Q: The target is the flagellar protein FliT from Ectothiorhodospiraceae, in a sequence that may be one domain of it: MPLPRDEAMLEAAIELEHLARRRLELARSERWDELVASETRRGELARAIDPSSVHAPDLQQALVTRLRRITDMDDQLRPLLEGRLEELGRTLLDARKGAAGNRAYQRFRGD
The starting binder is an antibody Fv, with residues numbered sequentially along each chain: VH: EVQLQESGPGLVKPSQSLSLTCTVTGYSITSDGDWNWLRQLPGNKLEWMGYISFSGETSYNPSLKRRISITRDTSKNQFFLQLNSVTTEDTATYYCARDDSDHYPIMAYWGQGTSVTVSS VL: DIQMTQTTSSLSASLGDRVTISCRASQDIINFLNWYQQKPDGTVKLLIYYSSRLHSGVPSRFSGSGSGTDYSLTISNLDQDDIATYFCQQSSSEPYTFGGGTKLEIK

This is the structural model for those sequences.
Amino acid sequence: MPLPRDEAMLEAAIELEHLARRRLELARSERWDELVASETRRGELARAIDPSSVHAPDLQQALVTRLRRITDMDDQLRPLLEGRLEELGRTLLDARKGAAGNRAYQRFRGD
Amino acid sequence: EVQLQESGPGLVKPSQSLSLTCTVTGYSITSDGDWNWLRQLPGNKLEWMGYISFSGETSYNPSLKRRISITRDTSKNQFFLQLNSVTTEDTATYYCARDDSDHYPIMAYWGQGTSVTVSS
Amino acid sequence: DIQMTQTTSSLSASLGDRVTISCRASQDIINFLNWYQQKPDGTVKLLIYYSSRLHSGVPSRFSGSGSGTDYSLTISNLDQDDIATYFCQQSSSEPYTFGGGTKLEIK
Repeated sequence: MPLPRDEAMLEAAIELEHLARRRLELARSERWDELVASETRRGELARAIDPSSVHAPDLQQALVTRLRRITDMDDQLRPLLEGRLEELGRTLLDARKGAAGNRAYQRFRGD
Repeated sequence: EVQLQESGPGLVKPSQSLSLTCTVTGYSITSDGDWNWLRQLPGNKLEWMGYISFSGETSYNPSLKRRISITRDTSKNQFFLQLNSVTTEDTATYYCARDDSDHYPIMAYWGQGTSVTVSS
Repeated sequence: DIQMTQTTSSLSASLGDRVTISCRASQDIINFLNWYQQKPDGTVKLLIYYSSRLHSGVPSRFSGSGSGTDYSLTISNLDQDDIATYFCQQSSSEPYTFGGGTKLEIK
């Protein structure tokens, strides 16, 4: 029979796999606040998984298989995150240009 | 509360396509969840056919690959099943169901089911 | 694909009885096992998820147990409303698969 710790680890991996799919779908839907809110749970699940500590070979193999699927989804998520960061960078740059122009106007008027 | 209702023709001829609609009320199909099609074949054989997620991504049972298409119309809050090249083996009761995809899939909400006969 | 087996296809019991319906998976599904009730009119309701968790609104006389490959649903104090077919379903990996169902009749 598998150890209770091994079953908890595989449970965490299955949950993380589902969360990884949801996170990728949230990013594709541009639901960024929900994606950010999911980060705490993702971190908890990721920290619960240590494939090298699993003694049952079949359970270790199942765990590794799921981790590969999670990694593939995270690889697809990465360019969406990078694209979002570029968007935010452009928005901040535009706001700085507007703020800089506004500050110049304000200084001219002595407000 | 979310409610699902299947609709479509009850009789389809072999080699044609089967098309069904699931009308969803009480919850937006774009808010969350996976929106599933299932069927019950003779002998109580329940088969998961596939889903379209809240974001529009699909996943299909490999046993139905190349014949199945699941699509949606978000403005009508509906999702659709198309099964091509049907045979008498596709005679079944078809269900739509919402699967909550947060932690692990559970099909908590099911439609009433609609009977489809494939016959010449 | 993970095969789900319910070896008992039909079960007859009396009002007030306690019955147990068995389900076996072809591999370890780590408690990702759900139970559904299909009434004679075809309506389907979720009863139990994650092997033993009671879905909201389901009477406490329904309970689930098991681990690994072997799972069971127990119905205590059978009621007329329990006339239905009961299905197990694994949700550990796609494609999601169902058992063949167990039809419960009240004699």
Structures and binding outcomes alike are predictions from modelled complexes of the two, not measurements. Take heavy-chain S101D first, in CDR-H3. Would that be an upgrade for binding?

A: No, it is predicted to be a large downgrade, so the starting design remains the working design. Heavy-chain S101 makes no steady contact with the target, but its neighbour, heavy-chain D102, forms a salt bridge with target R22. With aspartate at 101, the model finds no reliable placement for the antibody. One possible reason is that a second negative charge beside D102 is poorly accommodated in this arrangement.

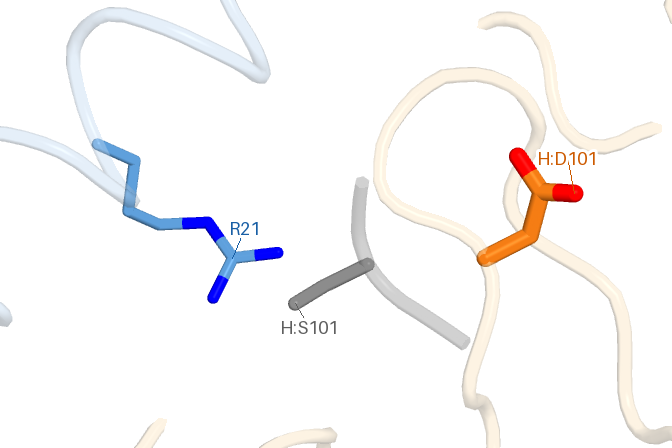
Heavy-chain S101D laid onto the earlier design's pose, with the old side chain in gray, the new one in orange and target R21 in blue. Each close-up shows one of several predicted models, with close polar atoms joined by dashes; the description keeps to bonds found in a majority of the models.

Q: Next, a pair: heavy-chain T30P in CDR-H1 plus heavy-chain S53D in CDR-H2. Does this variant gain or lose affinity for the target compared with the working design?

A: It is predicted to lose a great deal of affinity, and the working design stays unchanged. Before the substitutions, the backbone of T30 hydrogen-bonds to target R31, and S53 hydrogen-bonds to target E25. Afterwards no dependable pose remains. Proline restricts the backbone, and aspartate puts a negative charge where serine met the negative E25, so either could plausibly hurt. The pair was modelled together, so the blame can't be divided.

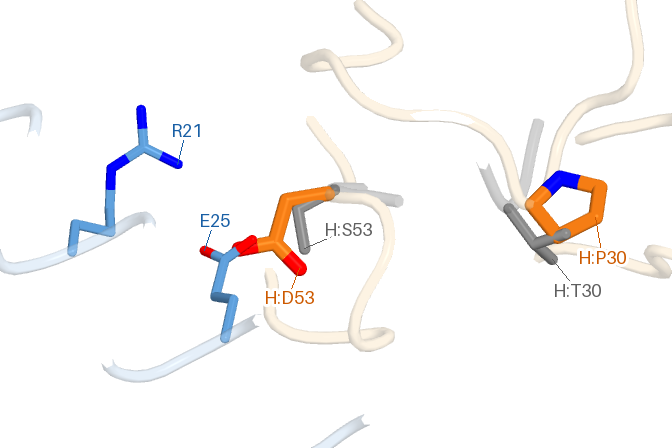
Heavy-chain T30P + S53D laid onto the earlier design's pose, with target R21 and E25.

Q: What about heavy-chain S55D, also in CDR-H2? Does it make this binder stickier to the target?

A: No, it is predicted to be far less sticky, and S55 is kept. In the working design this small serine hydrogen-bonds to target E25 and packs against it. The aspartate variant gives no trustworthy pose. The likely problem is charge: aspartate and E25 are both negative, so a favourable polar contact probably becomes a repulsive one.

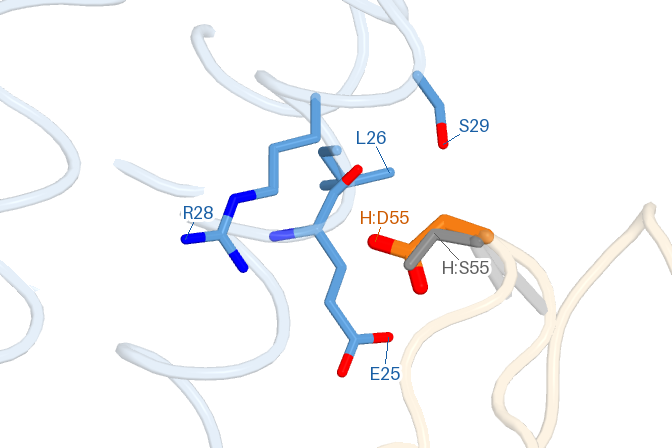
Heavy-chain S55D laid onto the earlier design's pose, with target E25, L26, R28 and S29.

Q: Suppose someone swapped in heavy-chain D34G + S101L, one substitution in CDR-H1 and one in CDR-H3. Would that be an upgrade?

A: No, the prediction is a large downgrade, and neither substitution is carried forward. D34 forms a salt bridge with target R21, though it also sits near the like-charged E25. S101 has no steady partner. Glycine has no side chain with which to keep the salt bridge, which may explain part of the loss. Leucine replaces a small polar residue with a larger greasy one, and its share can't be separated here. The model offers no reliable pose for the pair.

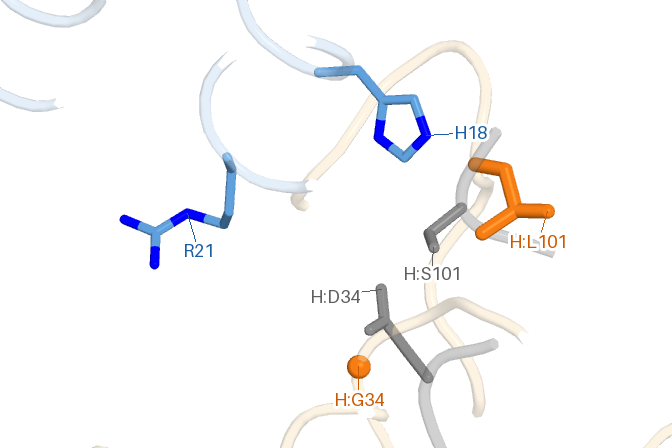
Heavy-chain D34G + S101L, with target H18 and R21.

Q: Back to position 55. Heavy-chain S55Q avoids a negative charge and stays polar. Does it gain or lose affinity against the working design?

A: It is predicted to lose affinity, again by a wide margin, so S55 stays. Glutamine could in principle hydrogen-bond to target E25 as serine does, yet the modelled antibody no longer settles convincingly on the target. Charge can't be the reason this time. Size is the plainer suspect: glutamine is considerably longer than serine, and S55 already lies packed against E25.

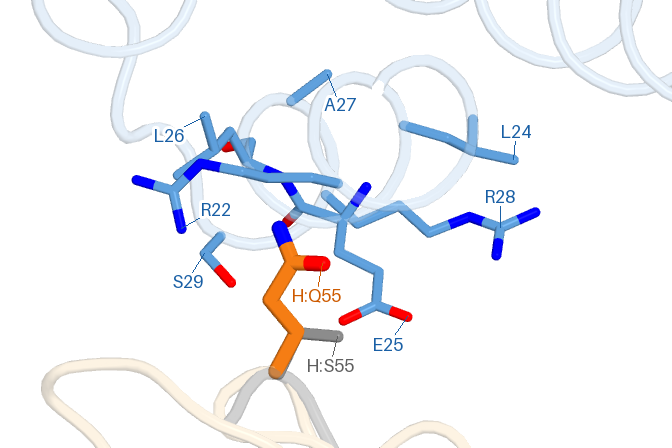
Heavy-chain S55Q laid onto the earlier design's pose, with target R22, L24, E25, L26, A27, R28 and S29.

Q: Now heavy-chain Y104F in CDR-H3, which removes only a hydroxyl. Is the binder stickier with it?

A: No, it is predicted to be about equally sticky, so the working design keeps Y104. The tyrosine only grazes target H18, and the phenylalanine makes similarly light contact with H18 and E15. Nearby, heavy-chain P105 loses its packing against H18, with no clear effect on the outcome. The hydroxyl seems to contribute little in this pose, since the tyrosine makes no hydrogen bond to lose.

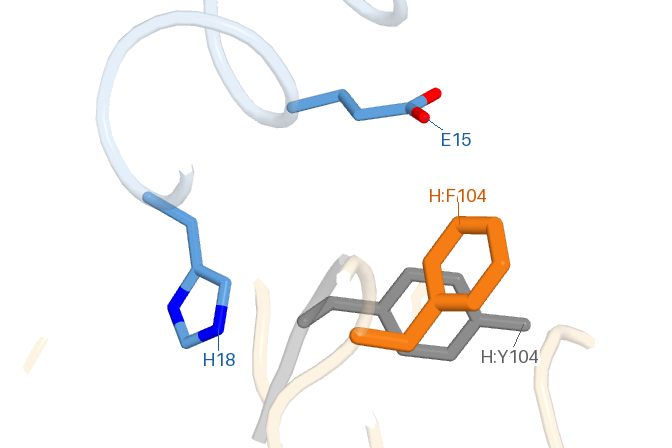
Heavy-chain Y104F, with target E15 and H18.

Q: Consider heavy-chain Y104L together with light-chain Y50L, the second in CDR-L2. Would that pair be an upgrade?

A: No, more of a wash by prediction, and both tyrosines are retained. At heavy-chain 104, leucine brushes H18 much as tyrosine did. Light-chain Y50 has more to lose: it hydrogen-bonds to target E11 and packs against it, while leucine touches E11 only lightly. The contacts don't show why that loss costs so little. Leucine's greasy bulk may partly compensate, but the two substitutions were not tested apart.

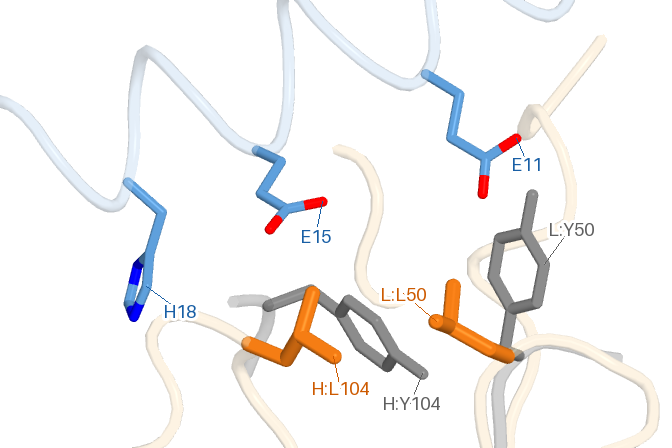
Heavy-chain Y104L + light-chain Y50L, with target E11, E15 and H18.

Q: Then heavy-chain S53T + S55Y, both in CDR-H2. Does this variant gain or lose affinity?

A: It is predicted to lose affinity heavily, and both serines remain in the working design. Each hydrogen-bonds to target E25, and S55 also packs against it. With threonine and tyrosine there, no credible pose emerges. Both replacements keep a hydroxyl, so polarity alone doesn't rescue the loop. Added bulk is a reasonable explanation, especially for tyrosine, although the pair doesn't reveal which substitution matters more.

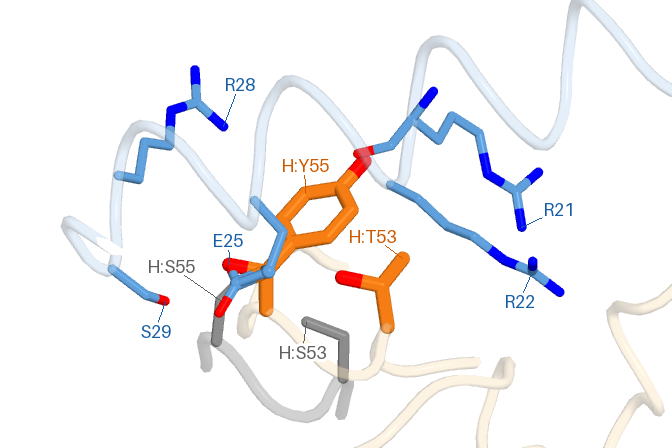
Heavy-chain S53T + S55Y, with target R21, R22, E25, R28 and S29.

Q: Between those serines sits heavy-chain F54. Does F54Y make the antibody stickier to the target?

A: No, it is predicted to be much less sticky, so F54 stays. The phenylalanine packs against target E25, L26 and R31. Tyrosine keeps the aromatic ring and adds a hydroxyl, yet the model loses its confident placement. Perhaps the added polar group doesn't suit the packing near L26, but the contacts don't establish this.

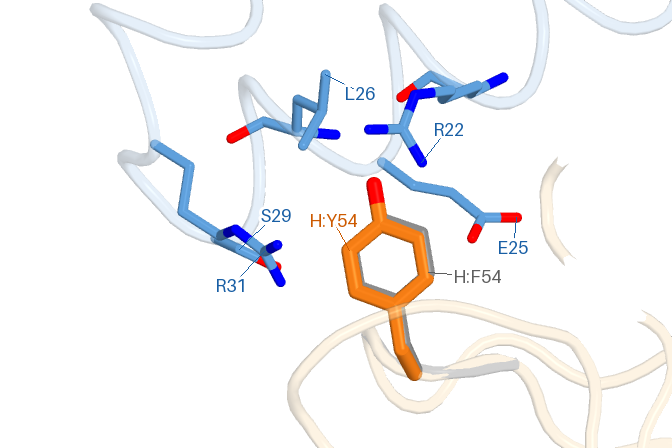
Heavy-chain F54Y laid onto the earlier design's pose, with target R22, E25, L26, S29 and R31.

Q: And a bigger aromatic at heavy-chain 104: would Y104W be an upgrade?

A: No, it is predicted to be a wash, and Y104 is kept. Tryptophan makes only glancing contact with target E15 and H18, where tyrosine grazed H18. The extra ring area apparently finds little new surface to cover. That fits the phenylalanine result: in this pose, the side chain at 104 isn't doing much work.

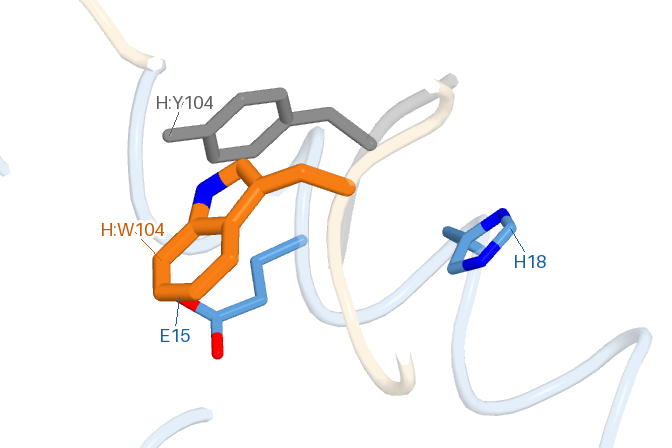
Heavy-chain Y104W, with target E15 and H18.

Q: Next, heavy-chain H103P in CDR-H3 with light-chain S92D in CDR-L3. Does the pair gain or lose affinity against the working design?

A: It is predicted to gain affinity, and both substitutions enter the working design. H103 had hydrogen-bonded to target E15 and packed against it; P103 packs against H18 instead. The backbone of S92 had hydrogen-bonded to R66; D92 now lies near R69, with only slight contact. Around them, heavy-chain Y104 and light-chain Y50 gain packing against I14, and light-chain F32 gains packing against R66. There are costs too: heavy-chain D102 loses its salt bridge with R22, and F54 loses its packing against R31. The gain may come from the broader packing around I14, but neither substitution can claim it alone.

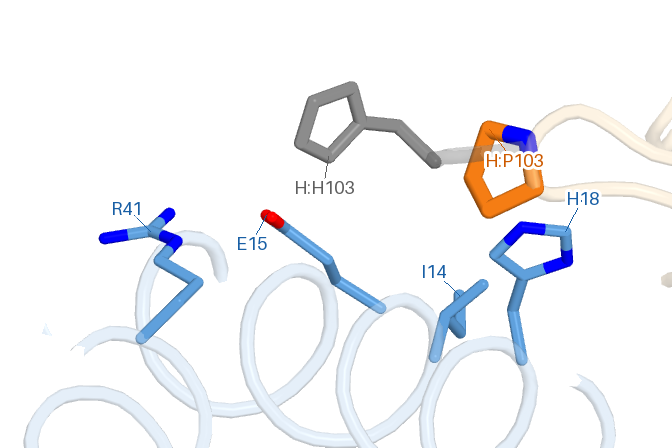
Heavy-chain H103P, from the variant that also carries light-chain S92D, with target I14, E15, H18 and R41.

Q: With that background in place, heavy-chain S101D comes up again. Is the binder stickier with it now?

A: Yes, it is predicted to be stickier, and D101 joins the working design. In the new pose, the backbone of S101 hydrogen-bonds to target H18. D101 hydrogen-bonds to H18 as well, and adds packing and a salt bridge with R22. The backbone of D102 also gains a hydrogen bond to H18. The same substitution failed in the starting design, where D102 was already paired with R22. A likely difference is that R22 had since lost that partner and could take a new negative charge.

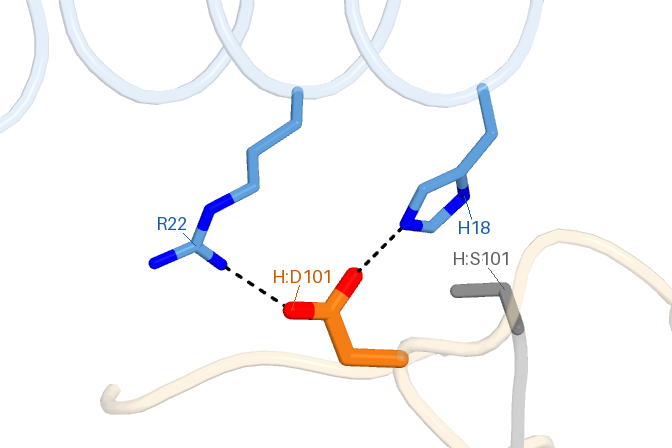
Heavy-chain S101D in the updated design, with target H18 and R22.

Q: Heavy-chain D34G can now be judged on its own. Would it be an upgrade?

A: No, it is predicted to be a large downgrade, and D34 stays. The aspartate's salt bridge with target R21 disappears, and glycine makes no steady contact in its place. Losing that charge pairing is the simplest explanation. Here the substitution stands alone, so the harm belongs to D34G, at least in this background.

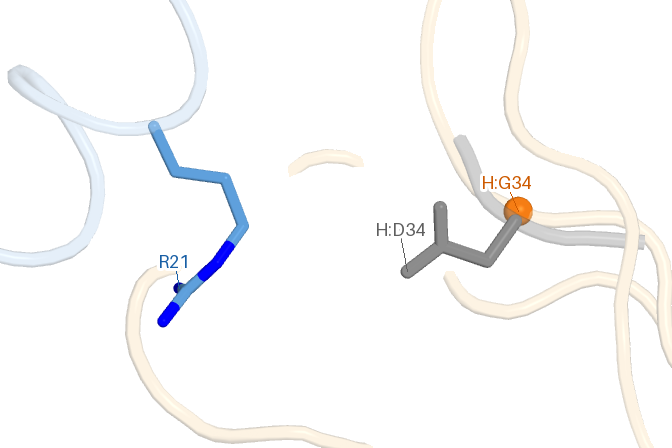
Heavy-chain D34G, with target R21.

Q: What of heavy-chain D102N, which removes the charge but keeps a similar size? Does it gain or lose affinity?

A: Neither; affinity is predicted to be conserved, and D102 is kept. The position's contact with target H18 is a backbone hydrogen bond, and asparagine preserves it. Since D102 no longer forms a salt bridge with R22, its negative charge probably matters little here. Heavy-chain P103 loses packing against I14, without a visible penalty.

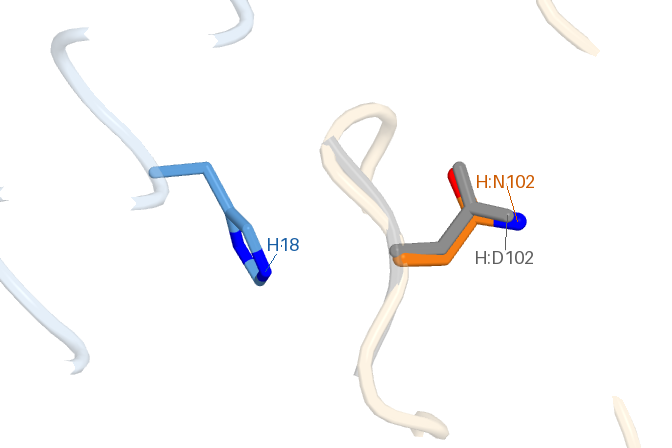
Heavy-chain D102N, with target H18.

Q: Now light-chain Y50S in CDR-L2. Does shrinking that tyrosine make the binder stickier?

A: No, it is predicted to be far less sticky, so Y50 remains. The tyrosine packs against target I14, while serine reaches nothing steadily. Heavy-chain P103 also loses packing against I14, and light-chain I30 gains packing against L10, which evidently doesn't make up the difference. Serine is probably too small and polar to replace the tyrosine's packing surface.

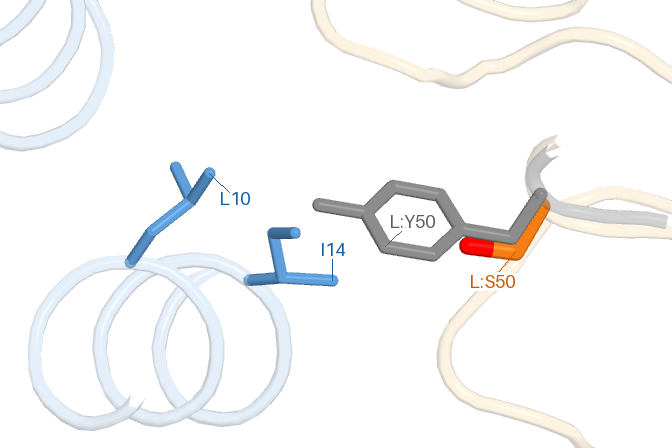
Light-chain Y50S, with target L10 and I14.

Q: Finally for CDR-L1, light-chain F32L. Would that be an upgrade over the working design?

A: Yes, an upgrade by prediction, and L32 is carried forward. F32 packs against target I14 and R66; L32 keeps I14 and gives up R66. In exchange, light-chain I30 packs against L10, heavy-chain Y51 packs against R21, and heavy-chain Y104 hydrogen-bonds to E11. The smaller leucine may let its neighbours settle better. P103 loses packing against I14 here too, so that contact alone doesn't track the outcome.

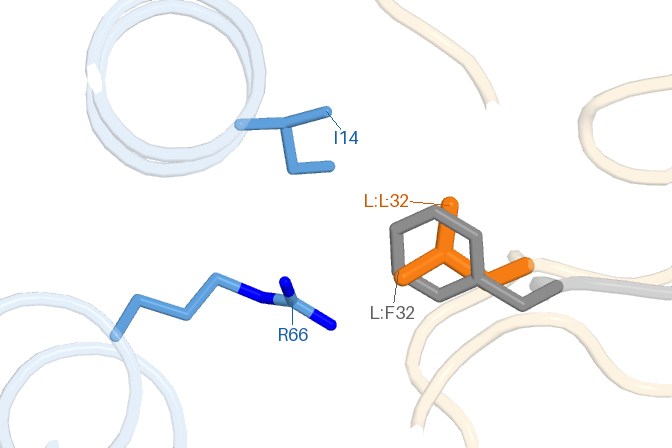
Light-chain F32L, with target I14 and R66.

Q: Which design is the overall best, then?

A: It is the last working design, carrying heavy-chain S101D + H103P and light-chain F32L + S92D. It is predicted to bind far better than the start, with a confidently modelled interface. Its sequence is: VH: EVQLQESGPGLVKPSQSLSLTCTVTGYSITSDGDWNWLRQLPGNKLEWMGYISFSGETSYNPSLKRRISITRDTSKNQFFLQLNSVTTEDTATYYCARDDDDPYPIMAYWGQGTSVTVSS VL: DIQMTQTTSSLSASLGDRVTISCRASQDIINLLNWYQQKPDGTVKLLIYYSSRLHSGVPSRFSGSGSGTDYSLTISNLDQDDIATYFCQQSDSEPYTFGGGTKLEIK

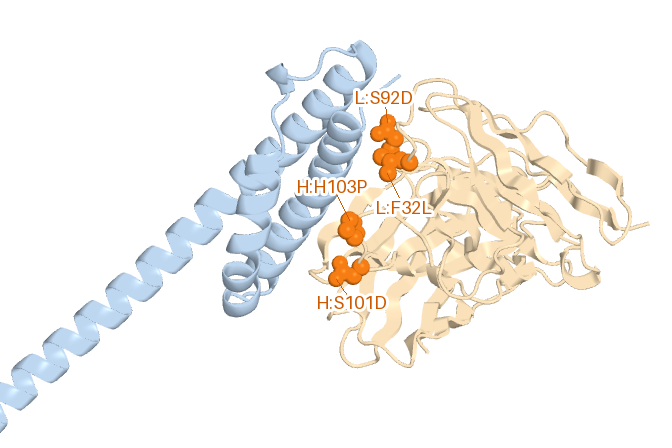
The whole final complex, with the target in pale blue, the binder in pale orange, and the side chains that differ from the start as orange spheres.

Q: What does this target want from a binder?

A: The predictions favor matching its charged helices with opposite charges, and filling the greasy patch around L10 and I14.

On the heavy chain, D34 should stay acidic for R21. D101 suits R22, but only once the surrounding loop has changed; in the starting design it was harmful. In CDR-H2, position 55 favors a small serine beside E25: aspartate and glutamine each failed alone, and tyrosine failed alongside S53T. Serine at 53 is the safe choice, though its replacements were never isolated. F54 should remain phenylalanine, since even tyrosine was rejected.

Heavy-chain 104 tolerated other aromatics in the starting pose, and leucine in a pair. Those swaps were not retried after Y104 gained its contacts with E11 and I14. D102 can lose its charge in the later design, where its backbone makes the contact.

On the light chain, position 50 wants bulk for packing: serine failed, while leucine was tolerated in a pair in the starting design. Leucine is favored over phenylalanine at 32. D92 ends up in a salt bridge with R66, but it arrived with P103, so their separate merits remain unknown.

What to avoid is extra negative charge or bulk next to E25, loss of the acid facing R21, and a small polar residue where the light chain covers I14.